Interviewer: A glutamate on a helical stretch of this Streptomyces isomerase sits among several tyrosines of an antibody Fv.

The target sequence is: MPNLTVDYSEPLAGTFDATALGRDLHIAVEKTVGSSPSACRTHFRRIEQSVIGEGGELGDSTDVAHIEVALFAGRTTEAKAELASAVLALAKERVTALPGRRLRLSVHISELDQATYLTHQA

The starting Fv is: VH: QVQLVQSGAEVKKPGSSVKVSCKASGGTVSSDYASWVRQAPGQGLEYLGYISLYRGKTRYNQKFKGRVTITADKSTSTAYMELSSLRSEDTAVYYCARPYVTNGEYDYFKYWGQGTMVTVSS VL: DVVMTQSPLSLPVTLGQPASISCRSSQSVLDDFGDHYLYWFQQRPGQSPRRLIYKVSNRSSGVPDRFSGSGSGTDFTLKISRVEAEDVGVYYCMQGLSYPATFGQGTKLEIK

Backbone model:
């Protein structure tokens, strides 16, 4: 823990280096909230279909990438805001709009209750 | 420079259909979207709907309740608008319009055709 | 559908004087990324519409700097600092956020 997800629109598949982005996201987590990169996991999820806003030209022309970072509770709002800013900066650097399409990027920092987070090794 | 060239004026009887064409030429459009707008004599502008030439996806203004059909031929960069069950109030100039779409922006109605006058009379 | 209301509908202006056109939307045209999808078009007599302003205040290429747009939320304004003879025509605002795109009634600008 931390757990990260990167949800991205299907047309963006293969247009950015997911492994490099994931590694740099883990570094950004360490620099801002102190978690070791060895504790981080990032999953990349390709969105097959989206409805963006009310659809139409704007929604139909829009690709998205959303990054969720889940932490245990207890970090300050300032540390979480710094993490969110660092994650958004990486997304802006690495994910580029396709020709003839719009790109919307977003980041959210969520918190988990440690008492309900369980693990198992096999 | 991008030019949108529409088919010629038409005179139609009530209850018939009309199909107007719009071909893009003379340059590079940034996107594969085409929209249709009409203007009755002495009246304002009224949006009809759009098509994505790349994917064939369409959506129509519900005001026309199944009377409008928009199609495209991507190989010729041509969009078509068909209006069925014509009434006298459908007498109008029909315009095609296309956006300029860049990184992050859908730039509404950058390019306009010359218009096609459709007259519905008995 | 979002209703776009223009005022005035008829605008006689003395050559060289300023002109101002108001546009009000029945709901916000602001998205959650901070963009207002509000546009202004000019239609000179006998011509196709021409886009003047996109996203409230950005002039389209080739539009003279005497045209400016402003506003936020639901209230928007197109200003012409000094009206010239070539500015005669009908001006339309449009919103592009909520489907379908909708236009104001038009403001007919004439030289007096």
């Amino acid at each position: 823990m931390p757990n990260l997800t990167v949800d991205y629109s299907e047309p963006l598949a293969g247009t950015f280096d997911a492994t490099a982005l994931g590694r740099d996201l883990h570094i950004a987590v360490e620099k801002t909230v102190g978690s070791s990169p060895s504790a981080c996991r990032t999953h990349f999820r390709r969105i097959e279909q989206s409805v963006i806003g009310e659809g139409g030209e704007l929604g139909d022309s829009t690709d998205v990438a959303h990054i969720e970072v889940a932490l245990f509770a207890g970090r300050t709002t300032e540390a979480k805001a710094e993490l969110a800013s660092a994650v958004l900066a990486l997304a802006k650097e690495r994910v580029t709009a396709l020709p003839g399409r719009r790109l919307r990027l977003s980041v959210h920092i969520s918190e988990l209750d440690q008492a309900t987070y369980l693990t198992h090794q096999a | 420079q991008v030019q949108l060239v529409q088919s010629g004026a038409e005179v139609k009887k009530p209850g018939s259909s009309v199909k107007v064409s719009c071909k893009a030429s003379g340059g590079t459009v940034s996107s594969d979207y085409a929209s249709w707008v009409r203007q009755a004599p002495g009246q304002g502008l009224e949006y009809l709907g759009y098509i994505s030439l790349y994917r064939g996806k369409t959506r129509y203004n519900q005001k026309f309740k199944g009377r409008v059909t928009i199609t495209a031929d991507k190989s010729t960069s041509t969009a078509y608008m068909e209006l069925s069950s014509l009434r006298s109030e459908d007498t109008a100039v029909y315009y095609c319009a296309r956006p300029y779409v860049t990184n992050g922006e859908y730039d509404y109605f950058k390019y306009w055709g010359q218009g096609t006058m459709v007259t519905v009379s008995s | 559908d979002v209703v776009m209301t223009q005022s005035p509908l008829s605008l006689p202006v003395t050559l060289g004087q300023p002109a101002s056109i108001s546009c009000r939307s029945s709901q916000s045209v602001l998205d959650d990324f901070g963009d207002h999808y509000l546009y202004w078009f000019q239609q000179r007599p006998g011509q196709s519409p021409r886009r003047l302003i996109y996203k409230v205040s950005n002039r389209s290429s080739g539009v003279p700097d005497r045209f400016s747009g402003s506003g936020s939320g639901t209230d928007f304004t197109l200003k012409i600092s000094r009206v010239e003879a070539e500015d005669v025509g009908v001006y339309y605002c449009m919103q592009g956020l909520s489907y379908p795109a909708t236009f104001g009634q038009g403001t007919k600008l004439e030289i007096k």

How do they meet?

Designer: Every judgement about binding here comes from a prediction, and the structures too are computed rather than measured. Antibody residues carry H: or L: for the heavy or light chain, target residues have no prefix, and numbering is sequential along each chain.

That glutamate is Glu57. It takes hydrogen bonds from H:Ser35 and H:Tyr47, with H:Tyr50, H:Tyr106 and H:Tyr108 around it. Glu54 and Asp60 add negative charge nearby, while another segment presents the positive Arg101, Arg102 and Arg104. This design is our baseline until a step improves on it.

Interviewer: What comes of swapping H:glycine 104 to tyrosine and L:aspartate 35 to tyrosine?

Designer: Predicted binding is about the same, so the baseline stays. The glycine's backbone hydrogen bond and the aspartate's salt bridge, both to Arg104, give way to glancing tyrosine contacts. However, L:Asp31 now pairs with Arg104 and H:Asn103 bonds backbone to backbone with Leu103, which may compensate.

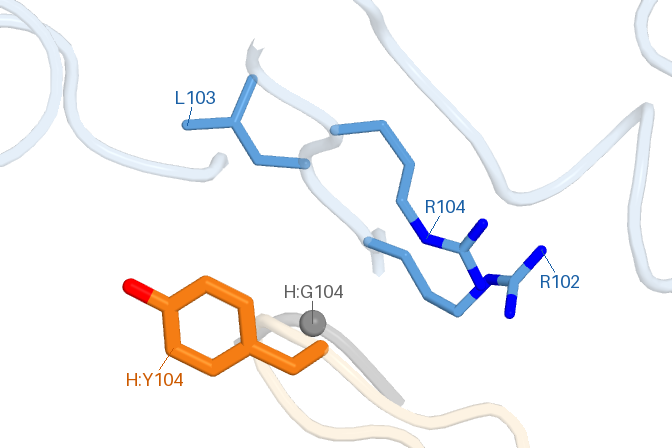
H:glycine 104 to tyrosine, with the old residue in gray, the new in orange, and target Arg102, Leu103 and Arg104 in blue. Each close-up shows one of several predicted models, with close polar atoms joined by dashes; some don't hold up in repeat predictions, and the text doesn't count them.

Interviewer: And H:tyrosine 33 to isoleucine, with H:serine 52 to asparagine?

Designer: That pair is predicted to improve binding and becomes the baseline. In CDR-H1, the tyrosine lies against Ser61 and hydrogen-bonds to Arg101, whereas the isoleucine rests against Glu57. In CDR-H2, the asparagine just reaches Asp60, where serine has no lasting contact. H:Tyr106 also gains a hydrogen bond to Glu57, and H:Ser30 a backbone bond to Gly100. The smaller isoleucine may let the loops settle better, but neither swap can take sole credit.

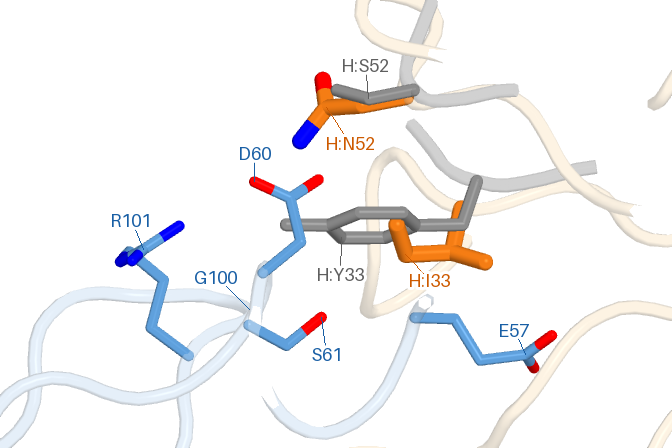
H:tyrosine 33 to isoleucine and H:serine 52 to asparagine, near Glu57, Asp60, Ser61 and Arg101.

Interviewer: What about H:isoleucine 33 to lysine and L:leucine 97 to asparagine?

Designer: This is expected to be a far weaker binder. In the baseline, the isoleucine meets Glu57 and the leucine grazes Leu58. The variant cannot be placed reliably, so its contacts offer no explanation. Lysine might seem a natural partner for glutamate, but burying its charge could be costly.

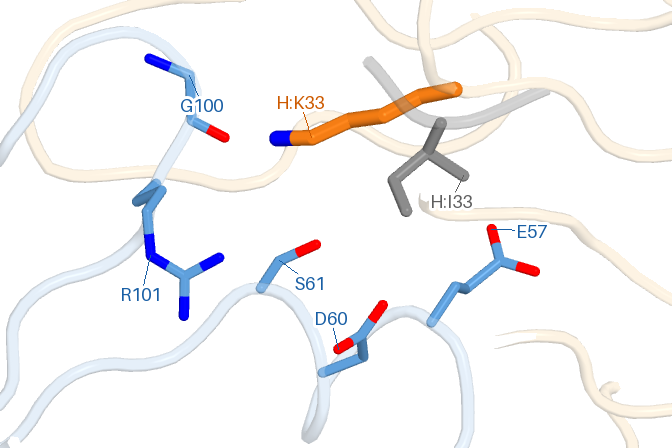
H:isoleucine 33 to lysine, laid onto the earlier design's pose beside Glu57, Ser61 and Arg101.

Interviewer: How does H:arginine 59 to tyrosine fare?

Designer: The modelled interface deteriorates. This CDR-H2 arginine donates a hydrogen bond to the Glu54 backbone, while tyrosine finds no consistent partner, perhaps because its rigid ring cannot follow the same path. A new bond from H:Tyr50 to Asp60 apparently falls short of compensating, and arginine stays.

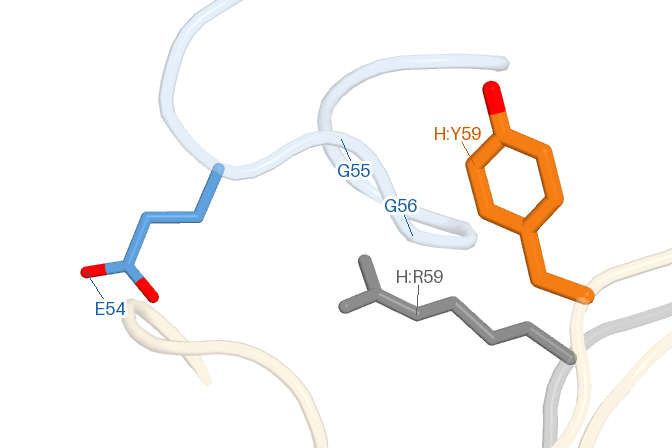
H:arginine 59 to tyrosine beside Glu54, Gly55 and Gly56.

Interviewer: The next step takes H:aspartate 32 to glutamate and L:serine 98 to histidine. What happens?

Designer: The variant is predicted to bind more tightly, and both swaps carry forward. The aspartate has no stable hold on the target, but glutamate, one carbon longer, lies along Arg101 and forms a salt bridge. In CDR-L3, histidine keeps serine's hydrogen bond to Glu54 and adds packing against it. Extra reach plausibly helps at either position, though their shares are unknown.

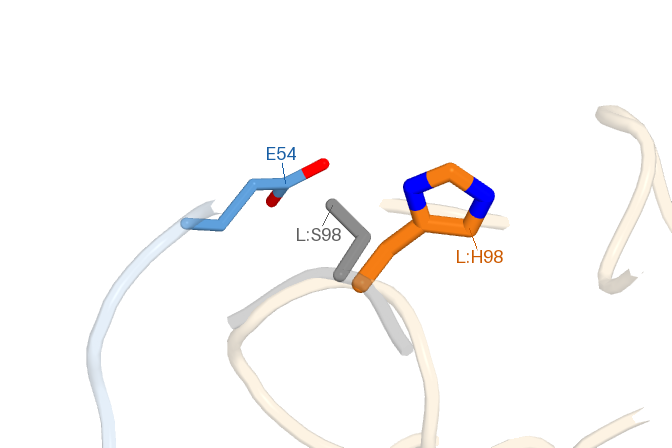
L:serine 98 to histidine beside Glu54.

Interviewer: And H:serine 30 to threonine, together with H:tyrosine 50 to threonine?

Designer: They are predicted to impair binding, so neither is kept. H:Thr30 loses serine's backbone bond to Gly100. H:Thr50 still meets Gly56 and Glu57, but lacks tyrosine's hydrogen bond to the Gly56 backbone and its contact with Asp60. Other contacts rearrange, and L:His98 loses its bond to Glu54. Threonine may be too short to replace the ring, although either swap could contribute.

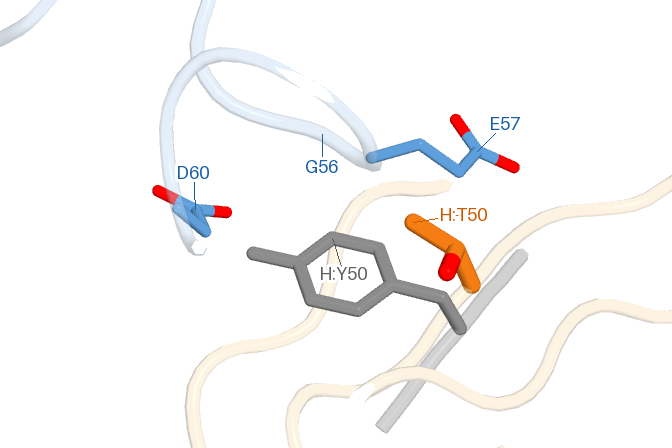
H:tyrosine 50 to threonine with Gly56, Glu57 and Asp60.

Interviewer: In CDR-L1, what about L:phenylalanine 33 to tryptophan and L:tyrosine 37 to phenylalanine?

Designer: Expected binding hardly moves, and the baseline stands. Tryptophan keeps the contact with Arg104, reaches Val64 and hydrogen-bonds to the Leu105 backbone. L:Phe37 stays against Leu58 but, lacking a hydroxyl, loses the bonds to Arg102 and Arg104. L:Asp35 picks up a salt bridge to Arg102. Gains and losses may cancel, or each may matter little.

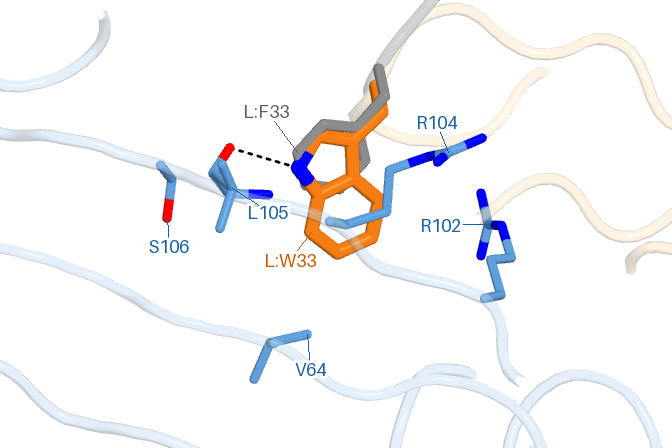
L:phenylalanine 33 to tryptophan near Val64, Arg104 and Leu105.

Interviewer: What does H:phenylalanine 109 to tyrosine do?

Designer: The modelled interface improves, and this swap joins the baseline. The CDR-H3 phenylalanine only skims Glu57, whereas tyrosine presses against it and forms a hydrogen bond. H:Tyr47 gives up its packing there but keeps its bond. Since only a hydroxyl is added, the likely lesson is that an enclosed carboxylate benefits from another neutral donor to replace the water it loses.

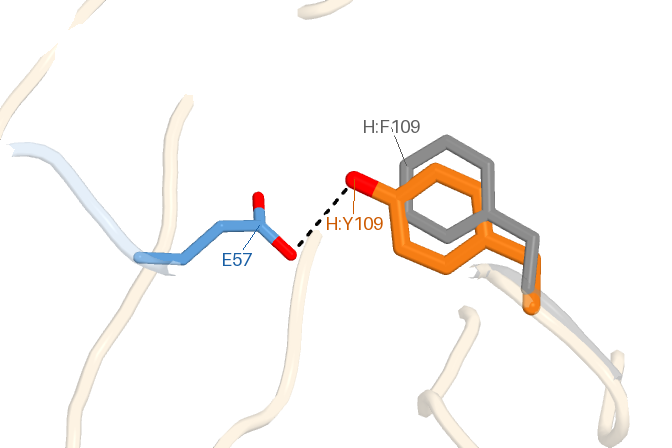
H:phenylalanine 109 to tyrosine beside Glu57.

Interviewer: Then H:tyrosine 50 to arginine, with L:tyrosine 37 to leucine?

Designer: That design is predicted to bind much more weakly and is set aside. The heavy-chain tyrosine spans Gly56, Glu57 and Asp60, and the light-chain one links Leu58 with Arg102 and Arg104. No dependable arrangement emerges for their replacements. Losing broad aromatic surfaces may be responsible, but that is an inference.

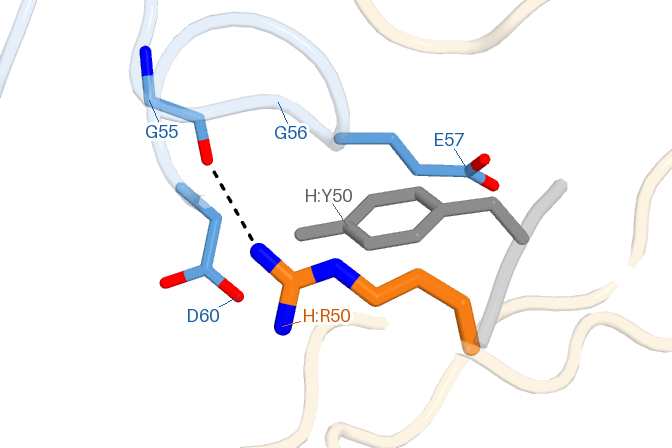
H:tyrosine 50 to arginine near Gly56, Glu57 and Asp60.

Interviewer: How about H:serine 30 to asparagine?

Designer: The prediction is essentially unchanged, so serine remains. In this baseline it only brushes Gly100, and asparagine does likewise, suggesting that neither side chain contributes much.

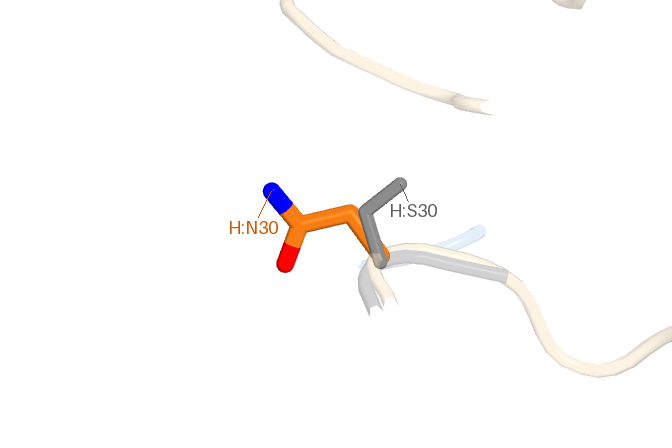
H:serine 30 to asparagine, with no target residue near enough to draw.

Interviewer: And L:tyrosine 37 to glutamate?

Designer: It is expected to bind about as well as the baseline, which stays. Glutamate keeps the Leu58 contact but loses the hydrogen bonds to Arg102 and Arg104, and forms no salt bridge with either. Those bonds may therefore be dispensable.

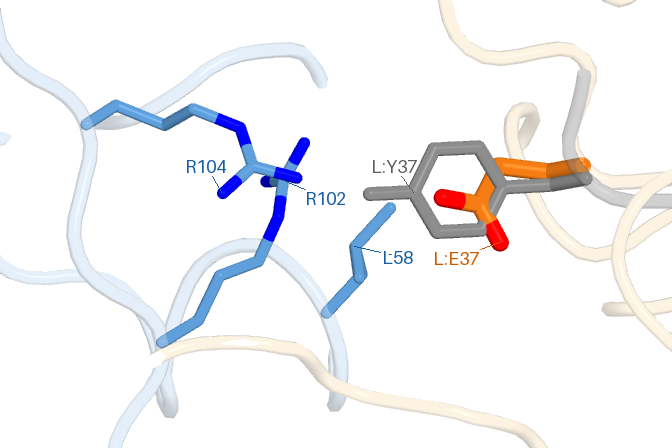
L:tyrosine 37 to glutamate with Leu58, Arg102 and Arg104.

Interviewer: What follows from H:isoleucine 33 to proline and L:tyrosine 37 to phenylalanine?

Designer: The modelled interface deteriorates sharply, and both are dropped. Proline trades isoleucine's packing against Glu57 for faint contacts with Glu57, Ser61 and Gly100. Its neighbor H:Glu32 loses the salt bridge to Arg101, although new hydrogen bonds appear elsewhere. L:Phe37 again keeps only Leu58. Proline restricts the backbone and may distort CDR-H1, but this step alone cannot separate the swaps.

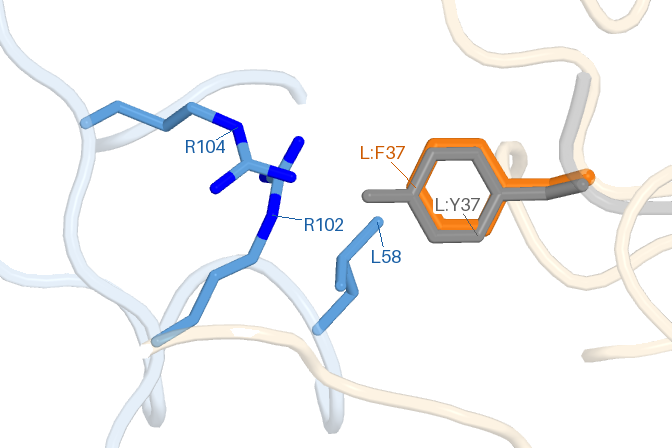
L:tyrosine 37 to phenylalanine near Leu58, Arg102 and Arg104.

Interviewer: What about H:glutamate 32 to glutamine and H:arginine 55 to tyrosine?

Designer: Predicted binding stays level, leaving the baseline in place. Glutamine still lies along Arg101, with a hydrogen bond replacing the salt bridge. H:Arg55 sits against Arg101 despite their like charges, while tyrosine only grazes it and Pro11. Relief of that repulsion may offset the lost attraction and packing.

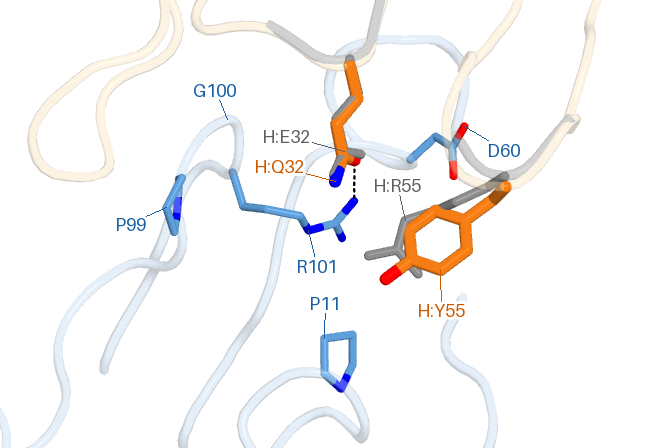
H:glutamate 32 to glutamine and H:arginine 55 to tyrosine, near Pro11, Asp60 and Arg101.

Interviewer: And H:serine 35 to arginine, with H:arginine 55 to phenylalanine?

Designer: These are predicted to impair binding severely, and neither carries forward. They replace a hydrogen-bond partner of Glu57 and a neighbor of Arg101, and the resulting complex is too uncertain to read. A bulky arginine may not fit serine's space among the tyrosines, though the phenylalanine could also contribute.

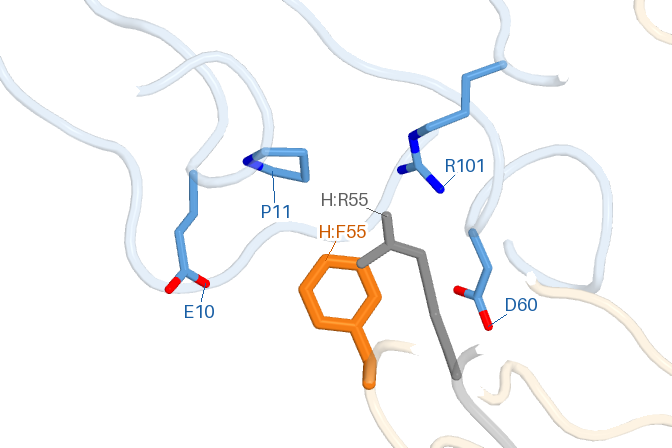
H:arginine 55 to phenylalanine near Glu10, Pro11, Asp60 and Arg101.

Interviewer: What does L:tyrosine 37 to phenylalanine do by itself?

Designer: It makes little difference to predicted binding, so tyrosine stays. The ring still meets Leu58, the bonds to Arg102 and Arg104 disappear, and L:Asp35 pairs with Arg102. This points to H:Pro33, alone or in combination, as the source of the earlier decline with that pair.

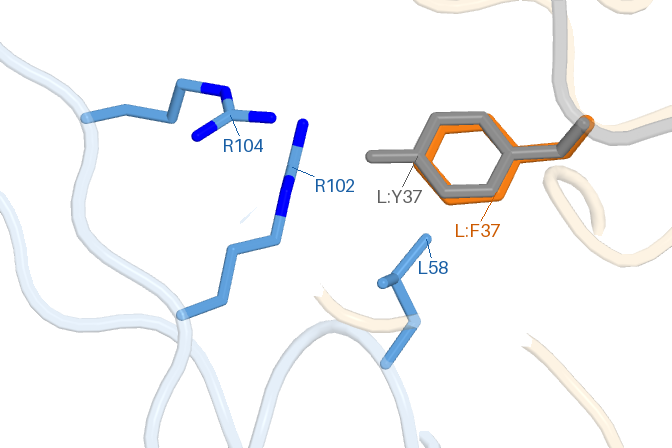
L:tyrosine 37 to phenylalanine beside Leu58, Arg102 and Arg104.

Interviewer: Which design comes out best overall?

Designer: The one carrying H:Glu32, H:Ile33, H:Asn52, H:Tyr109 and L:His98. It is expected to be a far stronger binder than the start, and its interface is modelled with confidence.

Its sequence is: VH: QVQLVQSGAEVKKPGSSVKVSCKASGGTVSSEIASWVRQAPGQGLEYLGYINLYRGKTRYNQKFKGRVTITADKSTSTAYMELSSLRSEDTAVYYCARPYVTNGEYDYYKYWGQGTMVTVSS VL: DVVMTQSPLSLPVTLGQPASISCRSSQSVLDDFGDHYLYWFQQRPGQSPRRLIYKVSNRSSGVPDRFSGSGSGTDFTLKISRVEAEDVGVYYCMQGLHYPATFGQGTKLEIK

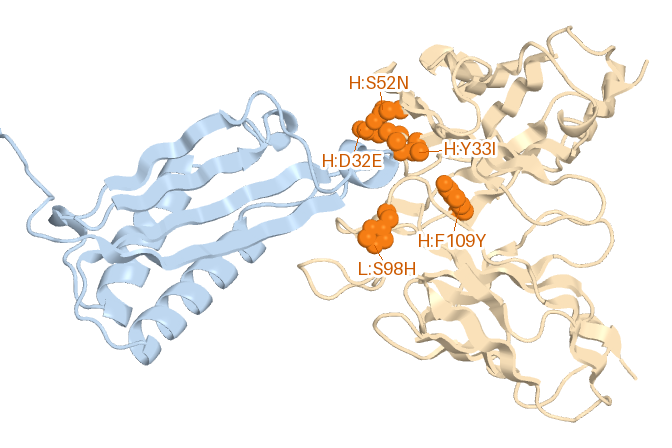
The whole final complex, with the target in pale blue, the binder in pale orange and the side chains that differ from the start as orange spheres.

Interviewer: So what does this target want from a binder?

Designer: The predictions favor surrounding Glu57 with neutral hydroxyl donors: H:Ser35, H:Tyr47, H:Tyr106 and, most clearly, H:Tyr109, with a compact hydrophobic H:Ile33 alongside. Around that center, they favor the broad ring of H:Tyr50 over Gly56, polar H:Asn52 at Asp60, and the reach of H:Arg59 and L:His98 toward Glu54. Acidic side chains face the target's arginines, as H:Glu32 does at Arg101, though individual bonds there appear replaceable, and L:Tyr37 can give way to phenylalanine or glutamate, which both keep the Leu58 contact.

The predictions disfavor tyrosine in place of H:Arg59. Judging from paired swaps, they also argue against shortening H:Tyr50, replacing H:Ile33 with proline, or crowding Glu57 with lysine or arginine, however attractive the opposite charge looks.